The target is an Rrf2 family transcriptional regulator from Eubacteriaceae.

Target sequence: MRLSTKGRYGVMAMLQLAMHYDQGTTSLKDIARQMDYSDAYLEQLFALLKKERLITSHRGPKGGYRLSKEPHGITVGEIIRALEGPIEFSTCVGGSESVPCDRSPHCVTKDLWEQINDSINSVIDHVTLGDLMDKNKNFKQQGKRS

Starting binder sequence: SDDDEERIERKLEELEERLDRDDIDDEEFVKELVKIALDAIILDKADIFEDAFAELFAKLVKRRAA

Computed backbone of the complex, before any changes:
Amino acid sequence: MRLSTKGRYGVMAMLQLAMHYDQGTTSLKDIARQMDYSDAYLEQLFALLKKERLITSHRGPKGGYRLSKEPHGITVGEIIRALEGPIEFSTCVGGSESVPCDRSPHCVTKDLWEQINDSINSVIDHVTLGDLMDKNKNFKQQGKRS
Amino acid sequence: SDDDEERIERKLEELEERLDRDDIDDEEFVKELVKIALDAIILDKADIFEDAFAELFAKLVKRRAA
């Protein structure tokens, strides 16, 4: 399994917005600079996230982006699916648009892929952006003390 | 950082040991892997996780085939 660049970068960008949620909006240029992303790439991620109503955009000289709701109200699964679509490890197993596999009697790994997909979804659908924010704070505190 | 890399590696090693001892079933093993992947993402150590994942996944597949 390989995490896509889009999913990783999207989760990290959303984490930046979560850390500033109570402080208003954050400009796209500021997020791009902090994460060393291109402006164009970040715009593509935010277009997808906005389409799924996970972030809102605000116009004007102090405009930018903000989470649409508090961080504990947004699951990691919602973020990943907004950026990647249904999570699928193979064409035989996946979300709502999976392709049927006609090799079931002789496909020993199909059951494993279904289990993996179900297990991934069960975790990311119950881990929130707020949970990641809390983990990130804990890691930084432990790193500074060591 | 090196401390963050060691943290991810230690979690992966502990999970592998549980699999080796049969202290964890396949479903729980995958759930713990996902939790470590999320940790690796926020620590910017996804490369460390991806390198180790192939070996751990291969081990899981072999156990299912046995």

All structures and outcomes here are computed predictions, not experimental measurements.

Should we expect A46Y with A54E to boost binding?

Result: Yes, a boost is predicted, and this variant becomes the parent sequence. On the binder's third helix, Y46 keeps alanine's contact with target R8 and adds hydrogen bonds to the backbone of target M1 and L3. Position 54 has no stable contact before or after, so the tyrosine's longer reach is the likelier cause, though it is not tested alone.

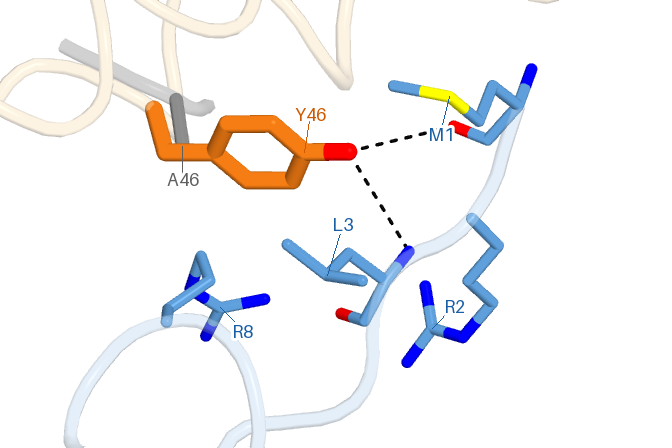
A46Y beside target M1, R2, L3 and R8, with the old side chain gray, the new one orange and target residues blue. Each close-up shows one of several predicted models, with close polar atoms joined by dashes; the discussion ignores those that don't recur across predictions.

Judge the variant with L43H and F49L: does binding drop?

Result: Yes, it is predicted to drop, so the parent sequence stays. On the binder's second helix, L43 rests against target F139, a contact the more polar histidine fails to hold. L49 gives up phenylalanine's faint touch on target M1. Binder D47 gains a salt bridge to target R8, but binder D39 loses target K135 and F139, and binder R7 loses its hydrogen bond to target Q142. The patch around F139 seems to loosen.

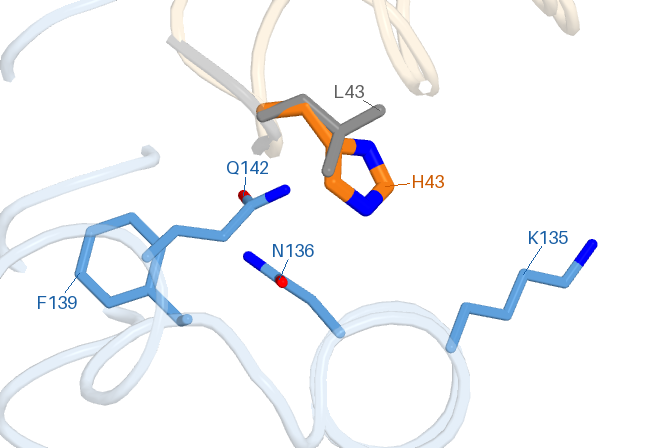
L43H with target K135, N136, F139 and Q142.

Would D3Y with I42V make the binder better?

Result: Probably not; predicted binding looks unchanged, and neither is kept. On the first helix, Y3 trades aspartate's contact with target S146 for a graze of Q142. The shorter V42 retains target L132, N136 and F139 but loses K135. Binder I41 also slips off target R8 and M12, and binder Y46 loses its bond to target M1. The contacts do not explain why these losses cost so little.

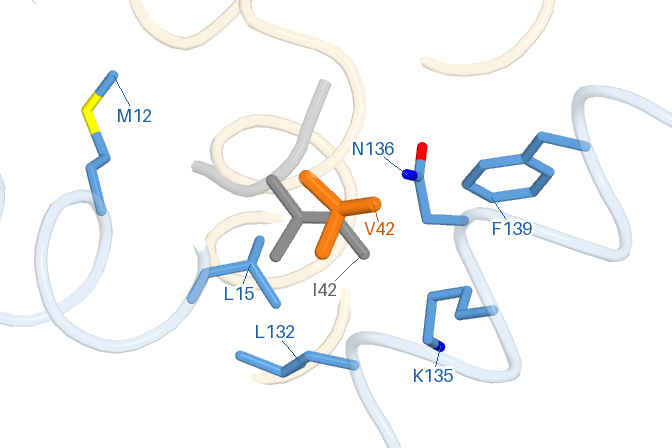
I42V among target M12, L15, L132, K135, N136 and F139.

Is it fair to say that V34F with Y46V outperforms the parent sequence?

Result: No, it is predicted to underperform by a wide margin and is discarded. Binder V34, midway along the second helix, fits against target I120 and V123, whereas phenylalanine meets I120 and I124. V46 still touches target R8 but has no hydroxyl to offer the target backbone. Binder I41 picks up target L3, yet crowding at 34, lost hydrogen bonds at 46, or both may outweigh that.

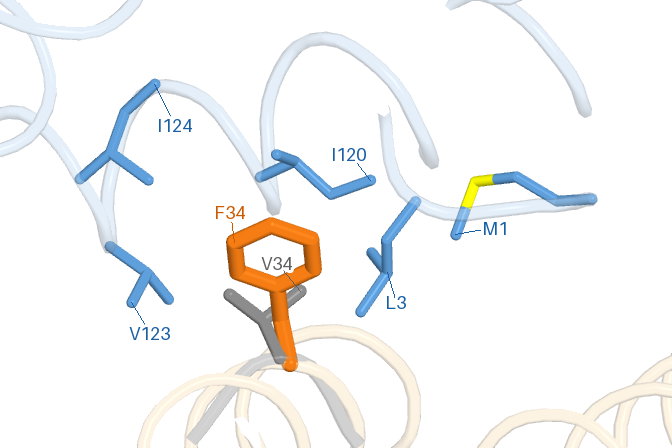
V34F with target M1, L3, I120, V123 and I124.

What's the binding verdict on V30L with F57Y?

Result: Indifferent, with no real change predicted, so the parent sequence stands. L30 keeps valine's contact with target I116 and exchanges S119 for Q115. Y57 also keeps target I116, leaves F89, meets L112 and hydrogen-bonds to W113, while binder Y46 loses its bond to target L3. The gains and losses may simply cancel.

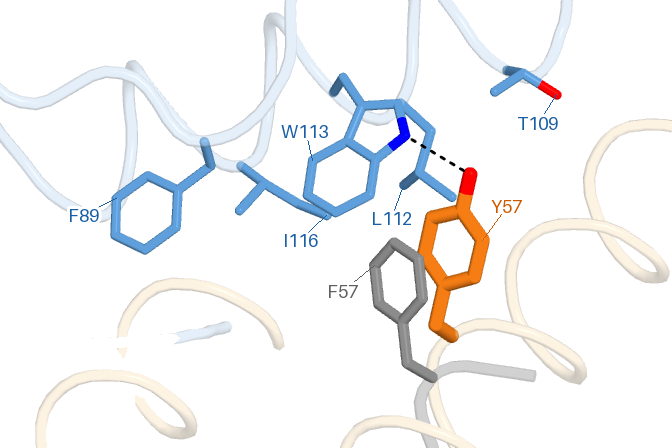
F57Y near target F89, T109, L112, W113 and I116.

Should we expect D26V to strengthen binding?

Result: Yes, a gain is likely in the model, and V26 joins the parent sequence. The aspartate, early in the second helix, has no lasting target contact, while valine settles against target L112 and Q115. Putting a compact nonpolar group beside a leucine plausibly buries more hydrophobic surface. The gain comes despite lost hydrogen bonds from binder Y46 to target M1 and from binder R64 to target Q115.

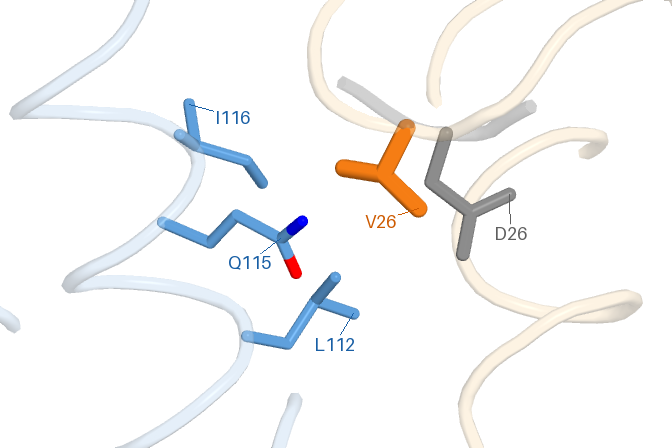
D26V beside target L112, Q115 and I116.

Judge V26M with F53M: does binding fall?

Result: Yes, the predicted fall is steep, and both are dropped. M26 loses valine's hold on target L112 and Q115, and M53 loses phenylalanine's hold on target M1, although binder L38 gains target L132. Methionine is nonpolar too, but its flexible chain may replace neither a compact branch nor a flat ring. We cannot tell which replacement costs more.

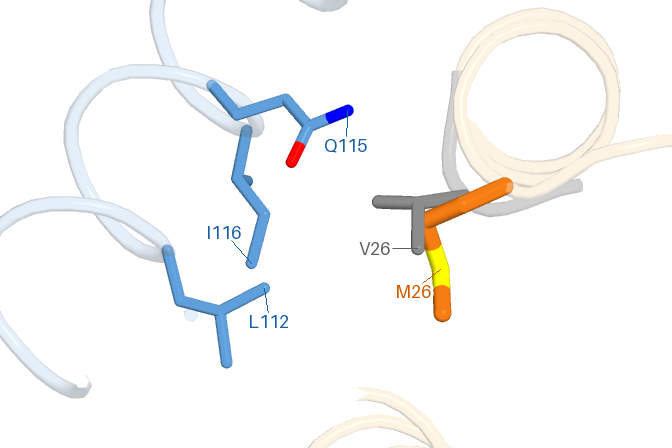
V26M beside target L112, Q115 and I116.

Would E27R, D44G and F57M together improve the binder?

Result: Probably, yes; predicted binding improves, and all three enter the parent sequence. E27 only skims target Q115 and S119, whereas R27 lies against Q115. M57 keeps target I116 but gives up phenylalanine's contact with W113. Position 44, in a loop, has no stable contact either way, though glycine may ease the turn. The variant also sheds negative charge, and no single replacement can take the credit.

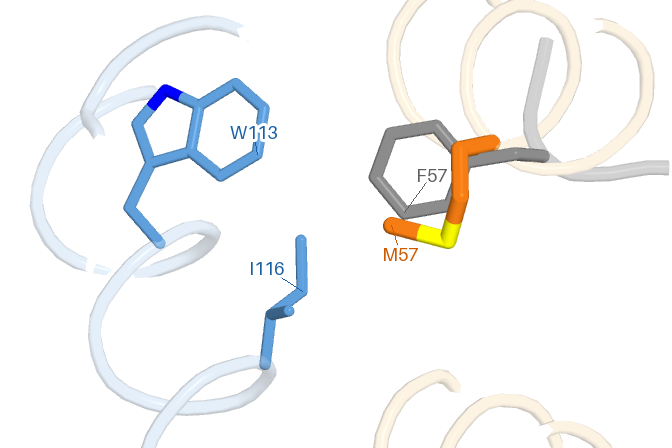
F57M with target W113 and I116.

Can we say that R27Y outperforms the parent sequence?

Result: No, it is predicted to underperform, so R27 stays. Tyrosine keeps target Q115 and adds S119, while binder D39 fits less closely against target K135. Arginine's charge or flexibility may suit this polar patch better, but the contacts alone do not settle it. Touching more of the target is not always a gain.

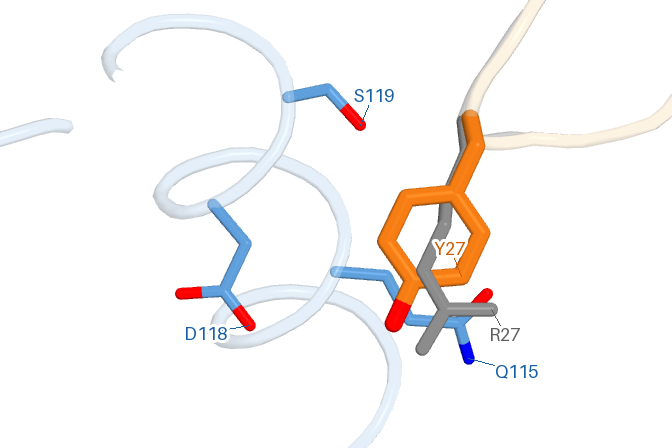
R27Y near target Q115, D118 and S119.

What's the verdict on L38Q with D39A?

Result: Unfavorable, with far weaker binding predicted, and the variant is set aside. In the parent sequence, L38 nestles against target V127 and L132, while D39 touches target F139 and forms a salt bridge with K135. The variant cannot be placed reliably on the target, so its contacts are unknown. Putting a polar amide on a hydrophobic patch while removing a charge pair plausibly undermines the interface.

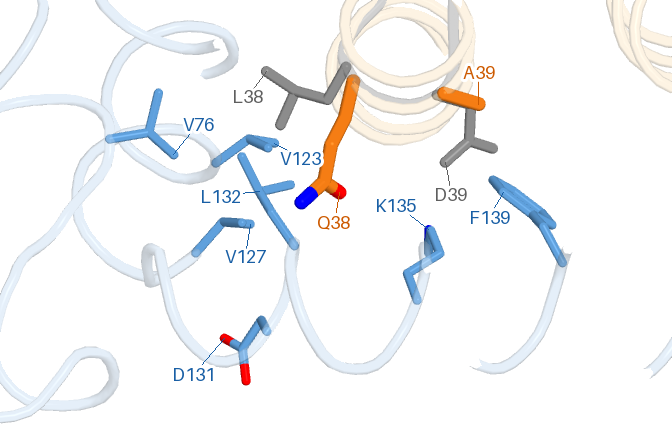
L38Q and D39A, laid onto the earlier design's pose, with target V76, V123, V127, D131, L132, K135 and F139.

Should we expect a boost from A37Q with D47E?

Result: Yes, one is predicted, and both pass into the parent sequence. A37, on the second helix, makes no stable contact, but glutamine reaches target M1, lying against it and hydrogen-bonding to its backbone. Position 47 holds no target residue before or after, and binder E50 loses a salt bridge to target R2. The glutamine's amide is the likelier source of the gain, though it is not isolated.

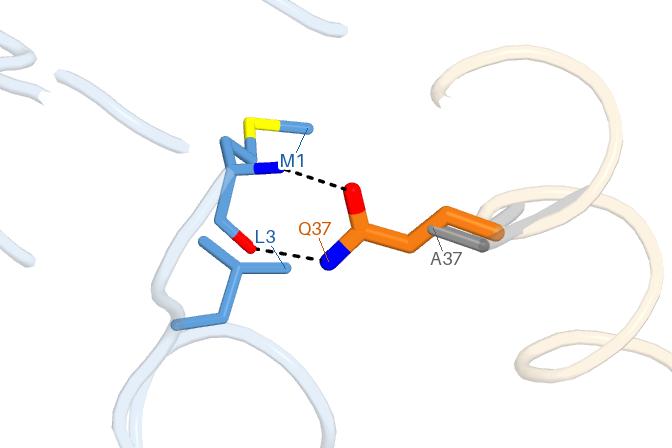
A37Q beside target M1 and L3.

Judge I41L with I42V: does binding weaken?

Result: Yes, it weakens in the prediction, so both isoleucines stay. L41 keeps target R8 and M12 and adds V11. Binder I42 sits among target L15, L132, K135, N136 and F139, and valine, a carbon shorter, loses L15 and K135. An underfilled pocket is a reasonable suspect.

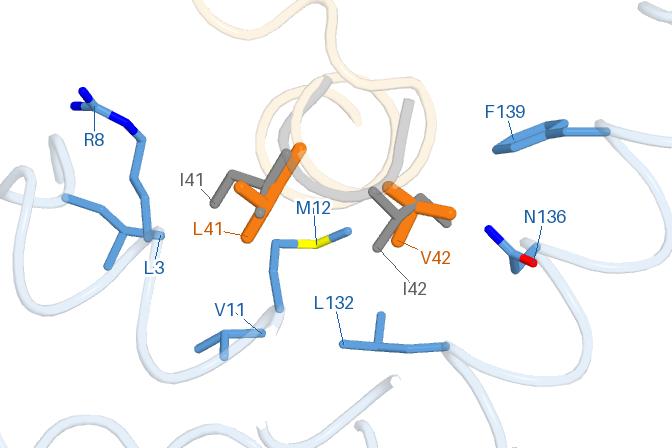
I41L and I42V with target L3, R8, V11, M12, L132, N136 and F139.

Would D3A with I42V make a better binder?

Result: Probably not; the prediction looks worse, and neither is kept. Position 3 has no stable contact as either residue, while V42 again loses target L15. Binder Q37 also loses its bond to target M1, and binder L38 loses target L132. Suspicion falls on the valine, although it is never tested alone and its pairing with D3Y comes out level.

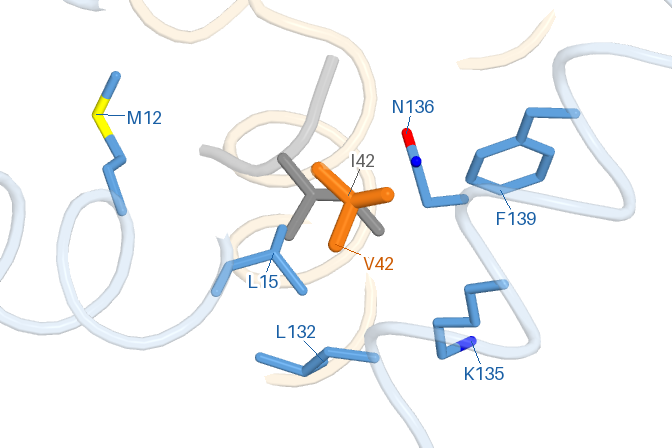
I42V among target M12, L15, L132, K135, N136 and F139.

Is it fair to say that K62R beats the parent sequence?

Result: No, predicted performance is on par, and K62 remains. Neither side chain engages the target from this spot late in the third helix, and the positive charge is conserved, so there is little reason for a difference.

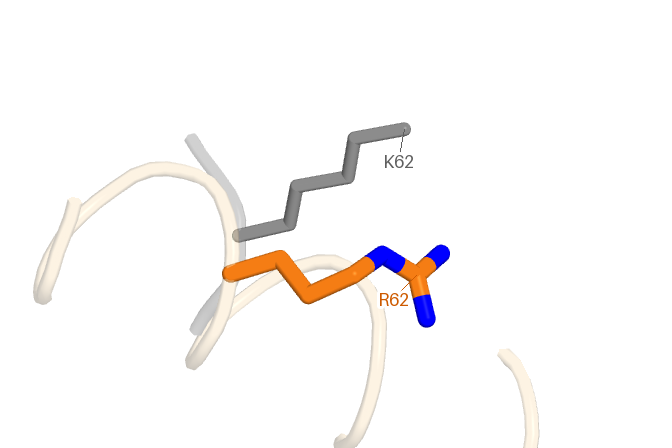
K62R, with no target residue close enough to be drawn.

What's the binding verdict on A58N with A65L?

Result: Indifferent, as the model shows no real change, and neither is adopted. Position 58 stays out of contact, while L65, near the binder's end, reaches target L112 as alanine does not. Binder Y46 regains its bond to target L3 and binder E47 pairs with target R8. However, binder L38 and F53 lose target L132 and M1 respectively, perhaps offsetting those gains.

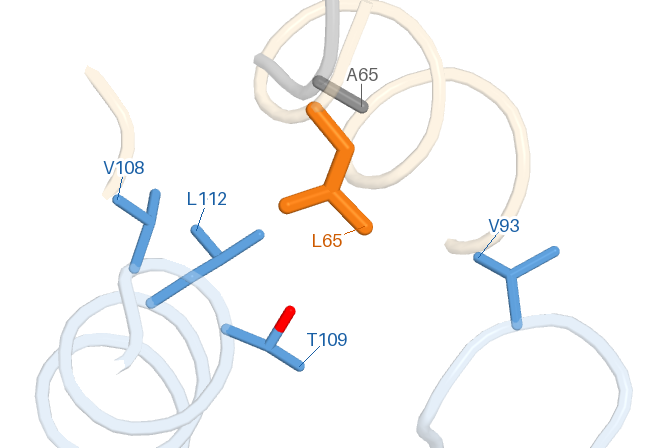
A65L near target V93, V108, T109 and L112.

Should we expect R7Y, I41L and V61I to boost binding?

Result: No, expect no change in predicted binding; the parent sequence is retained. Y7 keeps target F139 but loses arginine's hydrogen bond to Q142. L41 again adds target V11, and I61 reaches target V108 where valine has no stable contact. Binder Q37 and Y46 gain bonds to the backbone of target L3, while binder L38 loses target V127. Leucine thus seems tolerable at 41, which adds to the case against V42.

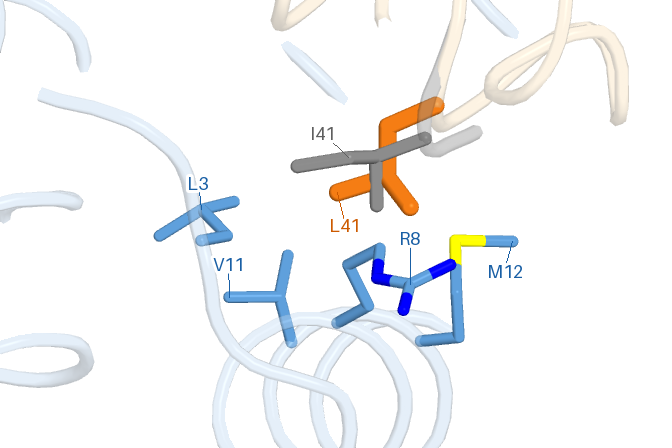
I41L with target L3, R8, V11 and M12.

The best design overall carries D26V, E27R, A37Q, D44G, A46Y, D47E, A54E and F57M. It is predicted to bind far better than the starting binder, with a confidently modelled interface.

Final binder sequence: SDDDEERIERKLEELEERLDRDDIDVREFVKELVKIQLDAIILGKYEIFEDAFEELMAKLVKRRAA

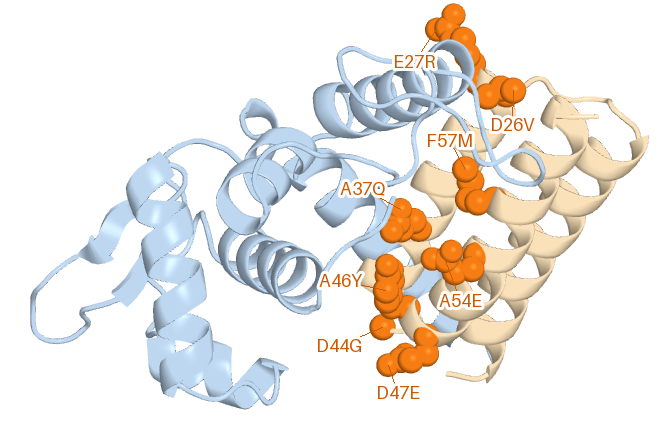
The final complex, with the target pale blue, the binder pale orange and side chains that differ from the start as orange spheres.

What does this target want? The predictions favor a well-fitted hydrophobic stripe along the binder's second helix. Compact valines at 26, 30 and 34 cover target L112, I116, I120 and V123. L38 meets target V127 and L132, I41 meets M12, I42 fills the pocket between L15 and F139, and L43 leans on F139. From the third helix, M57 adds nonpolar cover for target I116.

Around that stripe, they favor polar partners: binder D39 for target K135, binder R7 for target Q142, and arginine over tyrosine at 27. The target's N-terminal stretch is met by an amide at binder 37, aromatic rings at 46 and 53, and E54, which pairs with target R2 in the final model. Y46 ends up against target R8 without its early backbone bonds, so those look dispensable.

The predictions argue against bulk at 34, a shorter side chain at 42, polar residues at 38 or 43, methionine at 26 or 53, and removing the ring at 46 or the charge at 39, though each warning comes from combined replacements. Extra contacts near the binder's C-terminal end bring no predicted gain in the variants tried.